# Antibody Fv variants against a Pseudomonas DUF551 domain-containing protein

Target, a DUF551 domain-containing protein from Pseudomonas: MSDWIKCSERLPPIRQHVLAYRLGRKTNDGPFFAMTCGNEHRPWRYIDGDRCDITPTHWQPLPSPPTE

Starting Fv, with VH and VL each numbered sequentially: VH: QVQLVQSGAEVKKPGASVKVSCKASGYSFLLFAIHWVRQAPGQGLEWMGRIRVGIGITKYAPRLQDRVTMTRDTSTSTVYMELSSLRSEDTAVYYCARLMLQTPRLMSVWGQGTTVTVSS VL: DVVMTQSPLSLPVTLGQPASISCKSSQSLVDSDGDNLLNWFQQRPGQSPRRLIYKGSDRDSGVPDRFSGSGSGTDFTLKISRVEAEDVGVYYCMQSEETPFTFGQGTRLEIK

Co-folded model of the target and the binder:
């Protein structure tokens, strides 16, 4: 089942790499890898450190690594 | 080995367009941005913009916004930078780069540069 | 746009002596995590640029420890503790806090 978490409900732990998505009224962006920083105004960054120029609406944790 | 390999030198007349390619290898192409930086002869570096390869979103320097287009072909792991309405001031070496500006474990990588000469 | 100002623009140095390059930004480069979004690049003659320092003070992989970055906010310094012949080139600071990313004018380091 889908495990998308609304960013309005909670953000991931700071610097945790997650899968992010922006669900808009007319257009969507994603999924893409992202993380948050401590900036309450602009918390989202891409995993290369660049600030996100789109604001995710949803996120989910990355799956556990494979065991085989 | 992480590499960015660019297309060869170009000579263009004013008013023409140029499209420079940058082929990536040795890393997960879709996860990172590719930036374009140019350097006019004897001058410093100018950031032109970047493309988020995985989702195709671009950001351009305002000075160039009307004339630059960045695209990617995920099937060939290649990004392209096209600059239109060329002027003599656009004569420069054009670099693509994977810039890892805050990530401690991954080094930045630059292409070898592509010389574009605009002359009448 | 954030303006980046380097000094000096030309830096002749005797082999084995220290070198220091200043970079000032027109606005703070500190993000909410306390990280300084300031980078230093080296461009040897005829070569592509190479990153030396990111986050104001963190050395990139493979960069000798004679290179160090310091500073915070708007004032940053790159130091070379003992200049070697291979250090000849142009050094650029670049802010990555806000697009468009902007470079300083460059500092040309030469052996005198």
């Amino acid at each position: 089942m889908s495990d998308w978490i609304k960013c309005s409900e909670r953000l991931p732990p700071i610097r945790q790499h997650v899968l992010a998505y922006r669900l808009g009224r007319k257009t969507n962006d994603g999924p893409f890898f992202a993380m948050t920083c401590g900036n309450e105004h602009r918390p989202w960054r891409y995993i290369d450190g660049d600030r996100c120029d789109i604001t995710p609406t949803h996120w989910q944790p990355l799956p556990s690594p494979p065991t085989e | 080995q992480v590499q960015l390999v660019q297309s060869g030198a170009e000579v263009k007349k004013p008013g023409a367009s140029v499209k420079v390619s940058c082929k990536a290898s040795g890393y997960s192409f879709l996860l990172f941005a590719i930036h374009w930086v140019r350097q006019a002869p004897g001058q410093g570096l100018e950031w032109m913009g970047r493309i988020r390869v995985g989702i195709g979103i671009t950001k351009y320097a305002p000075r160039l916004q009307d004339r630059v287009t960045m695209t990617r072909d995920t099937s060939t792991s290649t990004v392209y930078m096209e600059l239109s309405s060329l002027r003599s001031e656009d004569t420069a070496v054009y670099y693509c780069a994977r810039l890892m500006l805050q990530t401690p474990r991954l080094m930045s990588v630059w292409g070898q540069g592509t010389t574009v000469t605009v002359s009448s | 746009d954030v303006v980046m100002t380097q000094s000096p623009l030309s830096l002749p140095v005797t082999l084995g002596q220290p070198a220091s390059i200043s970079c000032k930004s027109s606005q703070s480069l500190v993000d909410s995590d306390g990280d300084n979004l300031l980078n230093w690049f080296q461009q040897r003659p005829g070569q592509s640029p190479r990153r030396l320092i990111y986050k104001g003070s963190d050395r990139d992989s493979g960069v000798p420890d004679r290179f160090s970055g310091s500073g915070s906010g708007t004032d940053f310094t790159l130091k070379i503790s003992r200049v070697e012949a291979e250090d000849v080139g142009v050094y650029y600071c670049m802010q990555s806090e806000e697009t468009p990313f902007t470079f300083g004018q460059g500092t040309r380091l030469e052996i005198k």

None of these antibodies has been made or assayed; their structures and binding effects are all predictions.

## The VH loops around target F33 and D48

VH T58 only grazes target D53, while VH M100 rests against target D48. Is VH T58E + M100N a predicted improvement over the starting parent sequence?

No, it is on par, and the parent stays. VH E58 has no lasting contact, and VH N100 just reaches target D48, suggesting that the methionine's packing contributes little.

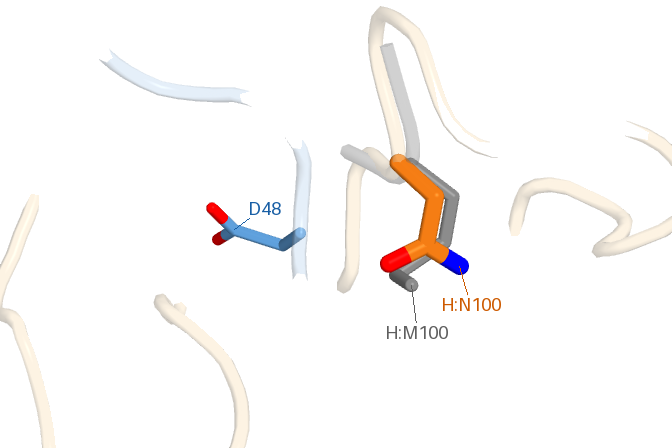
VH M100N beside target D48, with the old side chain in gray, the new one in orange and the target in blue. Here and below, any dashes link polar atoms that lie close in one sampled model; the text goes by what most predictions agree on, which may be fewer bonds.

VH L31 lies against target F33. Would VH L31F bind more weakly than the parent sequence, or more strongly?

Probably neither; the predictions are roughly equal, so leucine stays. Phenylalanine meets the same target ring, and VH I57 picks up target D53. Either hydrophobic side chain seems adequate here.

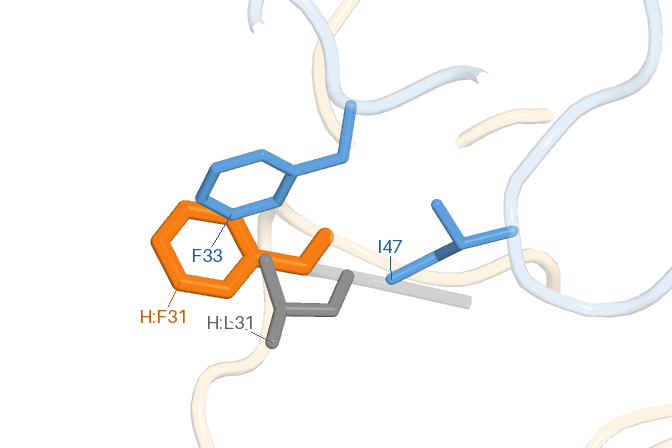
VH L31F with target F33 and I47.

Is VH L31Y + L101M, which replaces that same leucine and another that brushes target D48, going to bind worse?

No, it is predicted to bind about equally, and neither substitution is kept. VH Y31 still meets target F33, VH I57 reaches target D53, and VH M101 forms a hydrogen bond with target D48. That bond joins two backbones, so it need not depend on methionine.

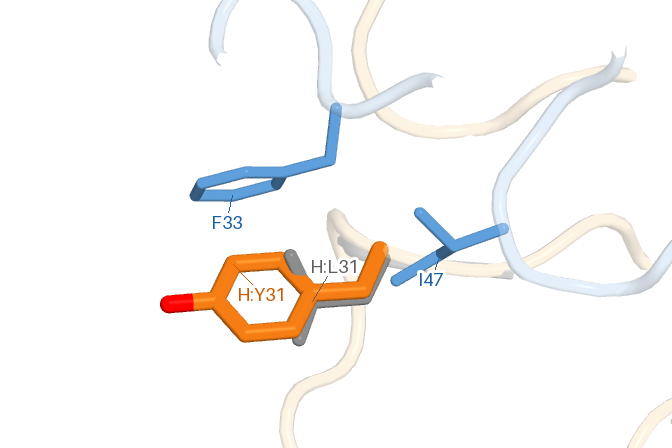
VH L31Y with target F33 and I47.

Is VH L101Y, at the leucine that skims target D48, expected to improve on the parent sequence?

No, it comes out level and is set aside. The tyrosine leans on target D50 and hydrogen-bonds to it, while VH T103 gains a bond to the backbone of target D48. These polar contacts may only repay the cost of displacing water.

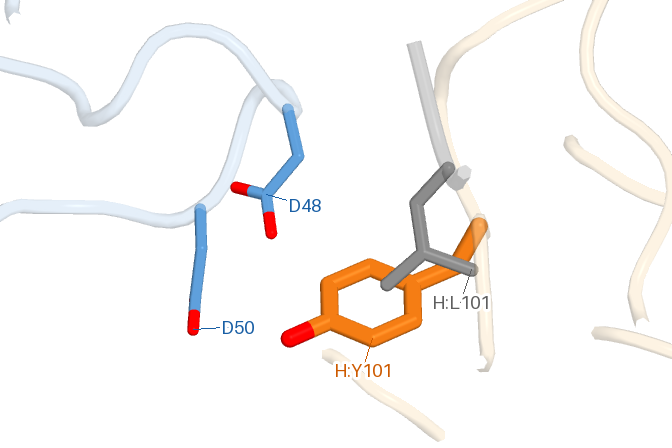
VH L101Y with target D48 and D50.

## The VL loops and neighboring VH positions

VL S32 lightly touches target C37, G38 and N39, and VL F101 grazes target D50. Would VL S32D + F101W weaken binding or strengthen it?

Probably neither, by prediction, and the parent sequence is unchanged. VL D32 sits against target N39 with a hydrogen bond, but VL W101 remains marginal. VH A33 loses its backbone bond to target D48, so gain and loss may cancel.

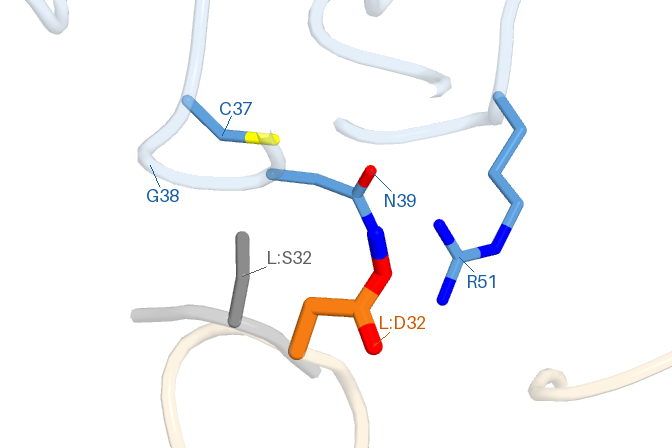
VL S32D with target C37, G38, N39 and R51.

Is VH M100K, replacing the methionine that rests on target D48, going to bind worse?

No, its computed binding is about the same, and methionine stays. Despite their opposite charges, the lysine hardly contacts target D48 and forms no salt bridge, which may be why the added charge brings no benefit. Elsewhere, VH I57 gains contact with target D53.

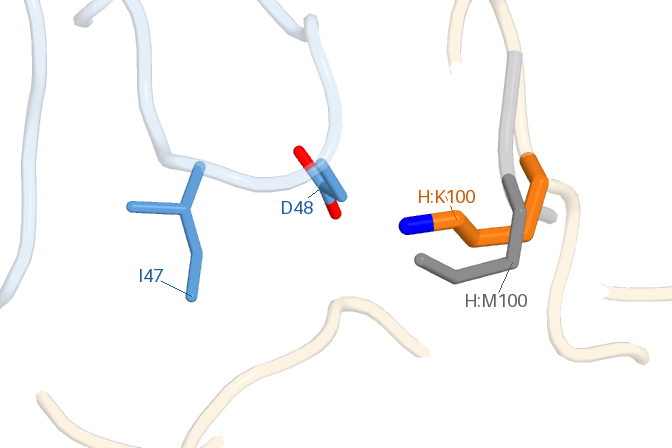
VH M100K with target I47 and D48.

Is VL S32T, at the serine skirting target C37, G38 and N39, a predicted improvement over the parent sequence?

No, it is on par and is not carried forward. Threonine fits against target N39 and hydrogen-bonds to it through both backbone and side chain. VH K59 and L101 also reach target D53 and D50, respectively. As with aspartate here, extra bonding to target N39 appears to add little.

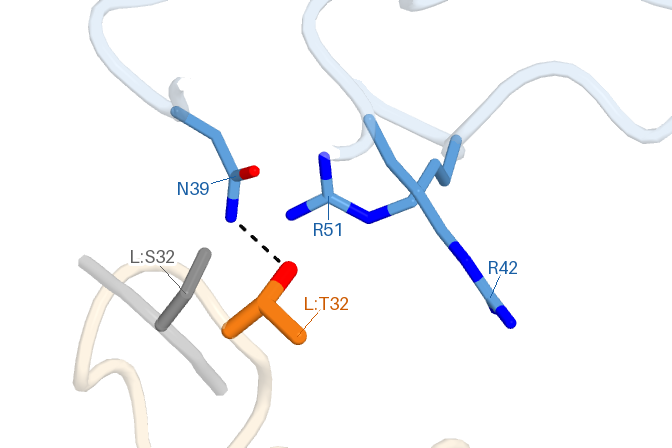
VL S32T with target N39, R42 and R51, the old binder laid onto the new pose.

VH M100 lies on target D48, and VL L37 scarcely reaches target R45. Would VH M100I + VL L37Y bind more weakly than the parent sequence, or more strongly?

Much more strongly, according to the prediction, and this design becomes the parent sequence. VL Y37 lies against target R45 and hydrogen-bonds to it, while VH I100 only brushes target D48. VH I57, VH Q102 and VL D31 gain contacts with target D53, M35 and N39, respectively, though VH A33 loses its backbone bond. Tyrosine plausibly suits arginine by offering both a flat ring and a hydroxyl, but neither substitution is tried alone, so the credit belongs to the pair.

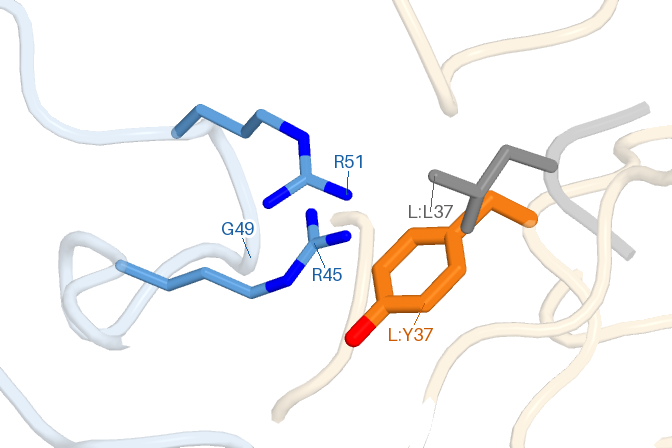
VL L37Y with target R45, G49 and R51.

VH A33 is in slight contact with target D48, and VL Y37 holds target R45. Is VH A33H + VL Y37D going to bind worse?

Yes, far worse by prediction, so both are dropped. The model finds no reliable placement for this design, leaving no contacts to interpret. Histidine may crowd a position suited to alanine, or the tyrosine ring may be missed; the two effects cannot be separated.

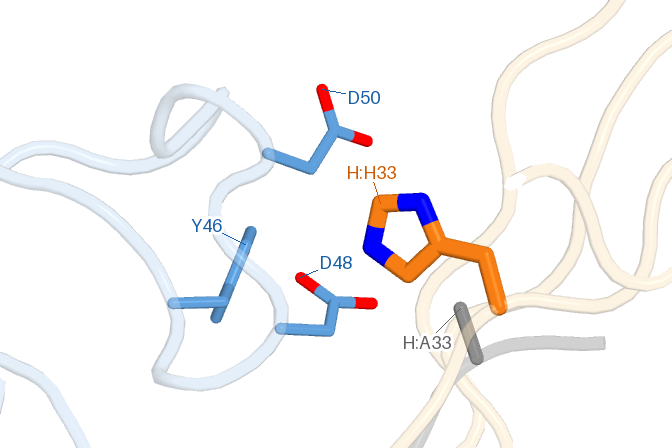
VH A33H with target Y46, D48 and D50.

VH Q102 contacts target M35 and G49 and shares a backbone bond with target D48, while VL E97 forms salt bridges with target R45 and R51. Is VH Q102I + VL E97L an expected improvement?

No, it matches the parent sequence, which stays. VH I102 keeps the packing, but VL L97 hardly reaches either arginine. New contacts from VH A33, R52 and I55 to target D48, D50 and Y46, respectively, may offset the lost salt bridges.

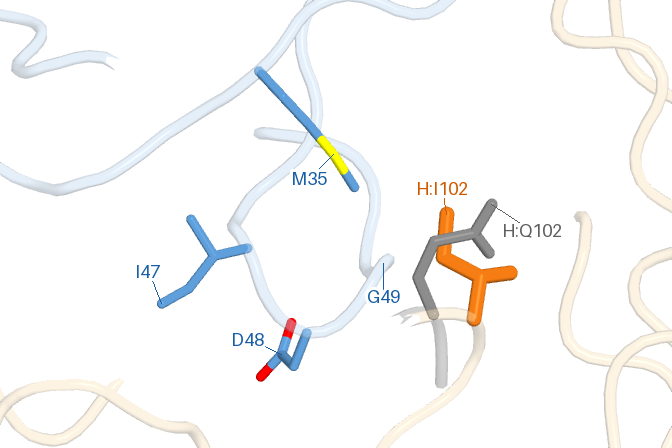
VH Q102I with target M35, I47, D48 and G49.

## The hydrophobic contacts of VH

VH L31 still rests on target F33. Would VH L31F, now made in the current parent sequence, bind more weakly or more strongly?

Probably neither; modelled binding is again roughly equal, and leucine remains. The contact with target F33 persists. VH A33, R52 and I55 gain contacts, while VH Q102 leaves target M35. A ring seems to offer no advantage in either background.

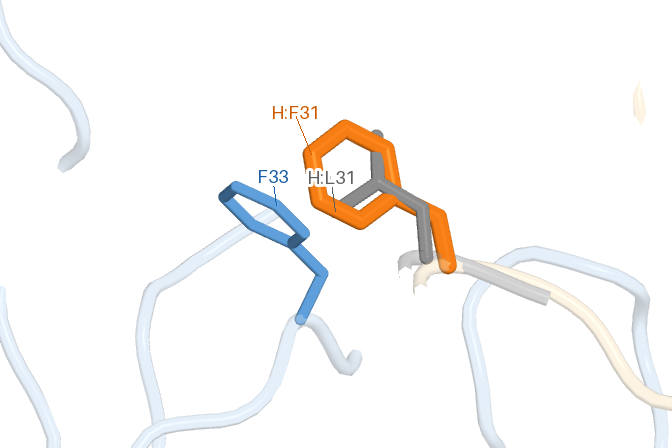
VH L31F with target F33.

VH I57 nestles against target D53 and I54. Is VH I57L going to bind worse?

Yes, it is predicted to be worse, and isoleucine stays. Leucine keeps target D53 but loses target I54. Other contacts rearrange, with VH L31 gaining target I47 and VL D33 losing a backbone bond to target R15. Isoleucine branches closer to the backbone, and that shape may fit this hydrophobic spot better.

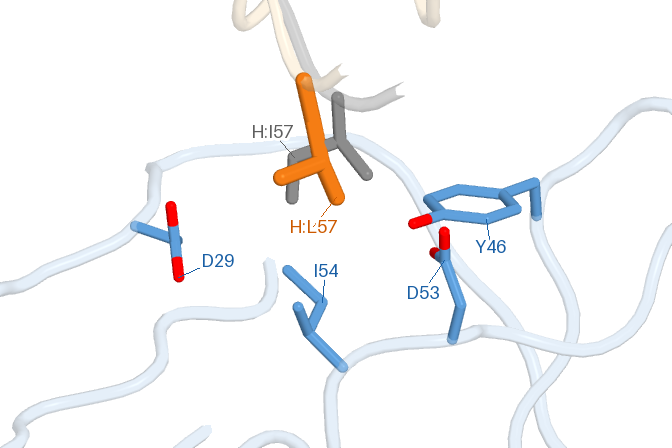
VH I57L with target D29, Y46, D53 and I54.

VH I55 leans on target F32, while VH L101 touches target G49 and shares a backbone bond with target D48. Is VH I55P + L101Y an improvement over the parent sequence?

No, it is a predicted step backward and is discarded. VH P55 still meets target F32, and VH Y101 covers target G49 and D50, but the antibody shifts. VH F32, R50 and I57 lose target I47, D50 and D53, respectively, although other contacts form. Proline's rigid backbone is a plausible cause, since VH L101Y alone is neutral, but that comparison comes from an earlier parent.

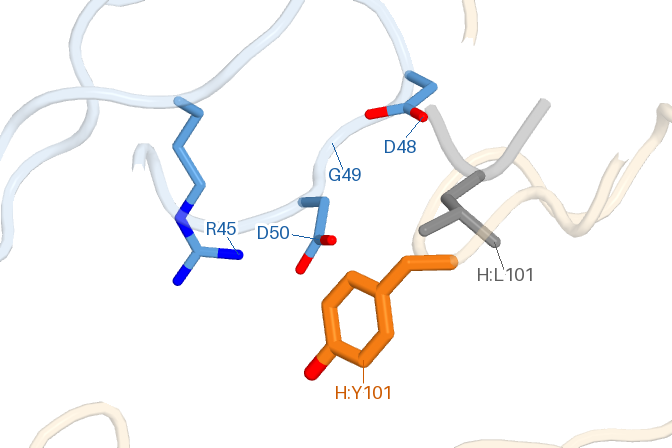
VH L101Y with target R45, D48, G49 and D50.

## The target segment from R45 to D48

VL Y37 lies along target R45 and hydrogen-bonds to it. Would VL Y37W bind more weakly than the parent sequence, or more strongly?

Probably neither; the two are predicted to be roughly equal, and tyrosine is retained. Tryptophan spreads over target C37, R45 and G49 without that hydrogen bond. VH F32, A33 and R52 gain contacts as VH T103 and VL D31 lose some. This suggests that an aromatic face matters more here than the hydroxyl.

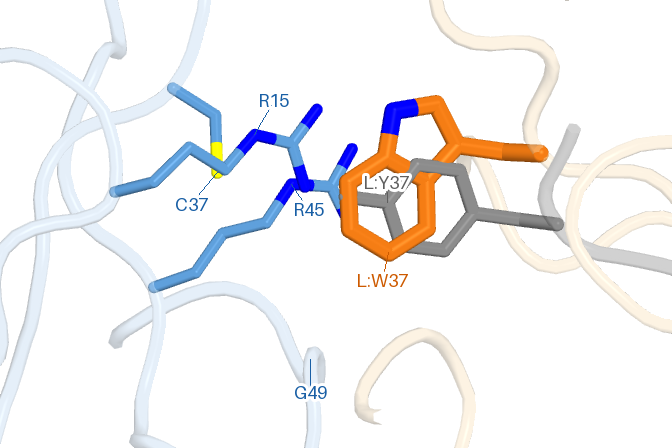
VL Y37W with target R15, C37, R45 and G49.

VH R52 rests on target Y46 and forms a salt bridge with target D48. Is VH R52Q going to bind worse?

No, it is predicted to bind better, and it becomes the parent sequence. Glutamine keeps the contact with target Y46 and hydrogen-bonds to target D48. VH I55 also reaches target Y46, while VH Q102 leaves target M35. A shorter, neutral side chain may be easier to bury near the positive VH R50 while still serving both partners.

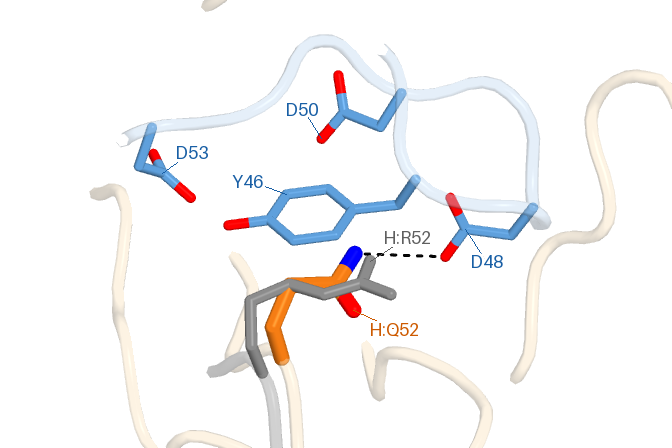
VH R52Q with target Y46, D48, D50 and D53.

## The whole interface

The best design carries VH R52Q + VH M100I + VL L37Y. It is predicted to bind far better than the start, and its modelled interface is moderately confident.

Its sequence: VH: QVQLVQSGAEVKKPGASVKVSCKASGYSFLLFAIHWVRQAPGQGLEWMGRIQVGIGITKYAPRLQDRVTMTRDTSTSTVYMELSSLRSEDTAVYYCARLILQTPRLMSVWGQGTTVTVSS VL: DVVMTQSPLSLPVTLGQPASISCKSSQSLVDSDGDNYLNWFQQRPGQSPRRLIYKGSDRDSGVPDRFSGSGSGTDFTLKISRVEAEDVGVYYCMQSEETPFTFGQGTRLEIK

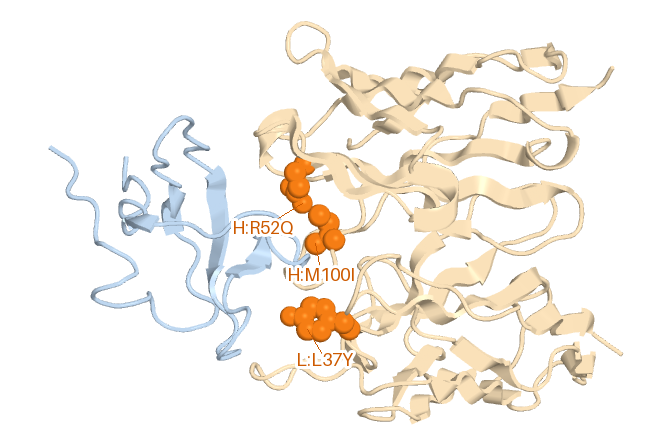
The final complex, with the target in pale blue, the binder in pale orange and the side chains that differ from the start as orange spheres.

What does this target want from a binder?

The predictions favor an aromatic residue at VL 37 against target R45, at least alongside VH I100, and glutamine over arginine at VH 52 beside target Y46 and D48. They favor isoleucine at VH 57 against target I54, and accept leucine or an aromatic residue at VH 31 against target F33. VH I55 covers target F32 and Y46.

Complementary charges surround these contacts in the model. VH R50 pairs with target D50 and D53, while VL D31, D35, E97 and E98 meet the target's arginines R15, R42, R45 and R51, although VL E97 appears replaceable.

The predictions argue against VH I57L and the pairs VH I55P + L101Y and VH A33H + VL Y37D. Extra hydrogen bonds from VL 32 or VH 101 bring no clear predicted gain.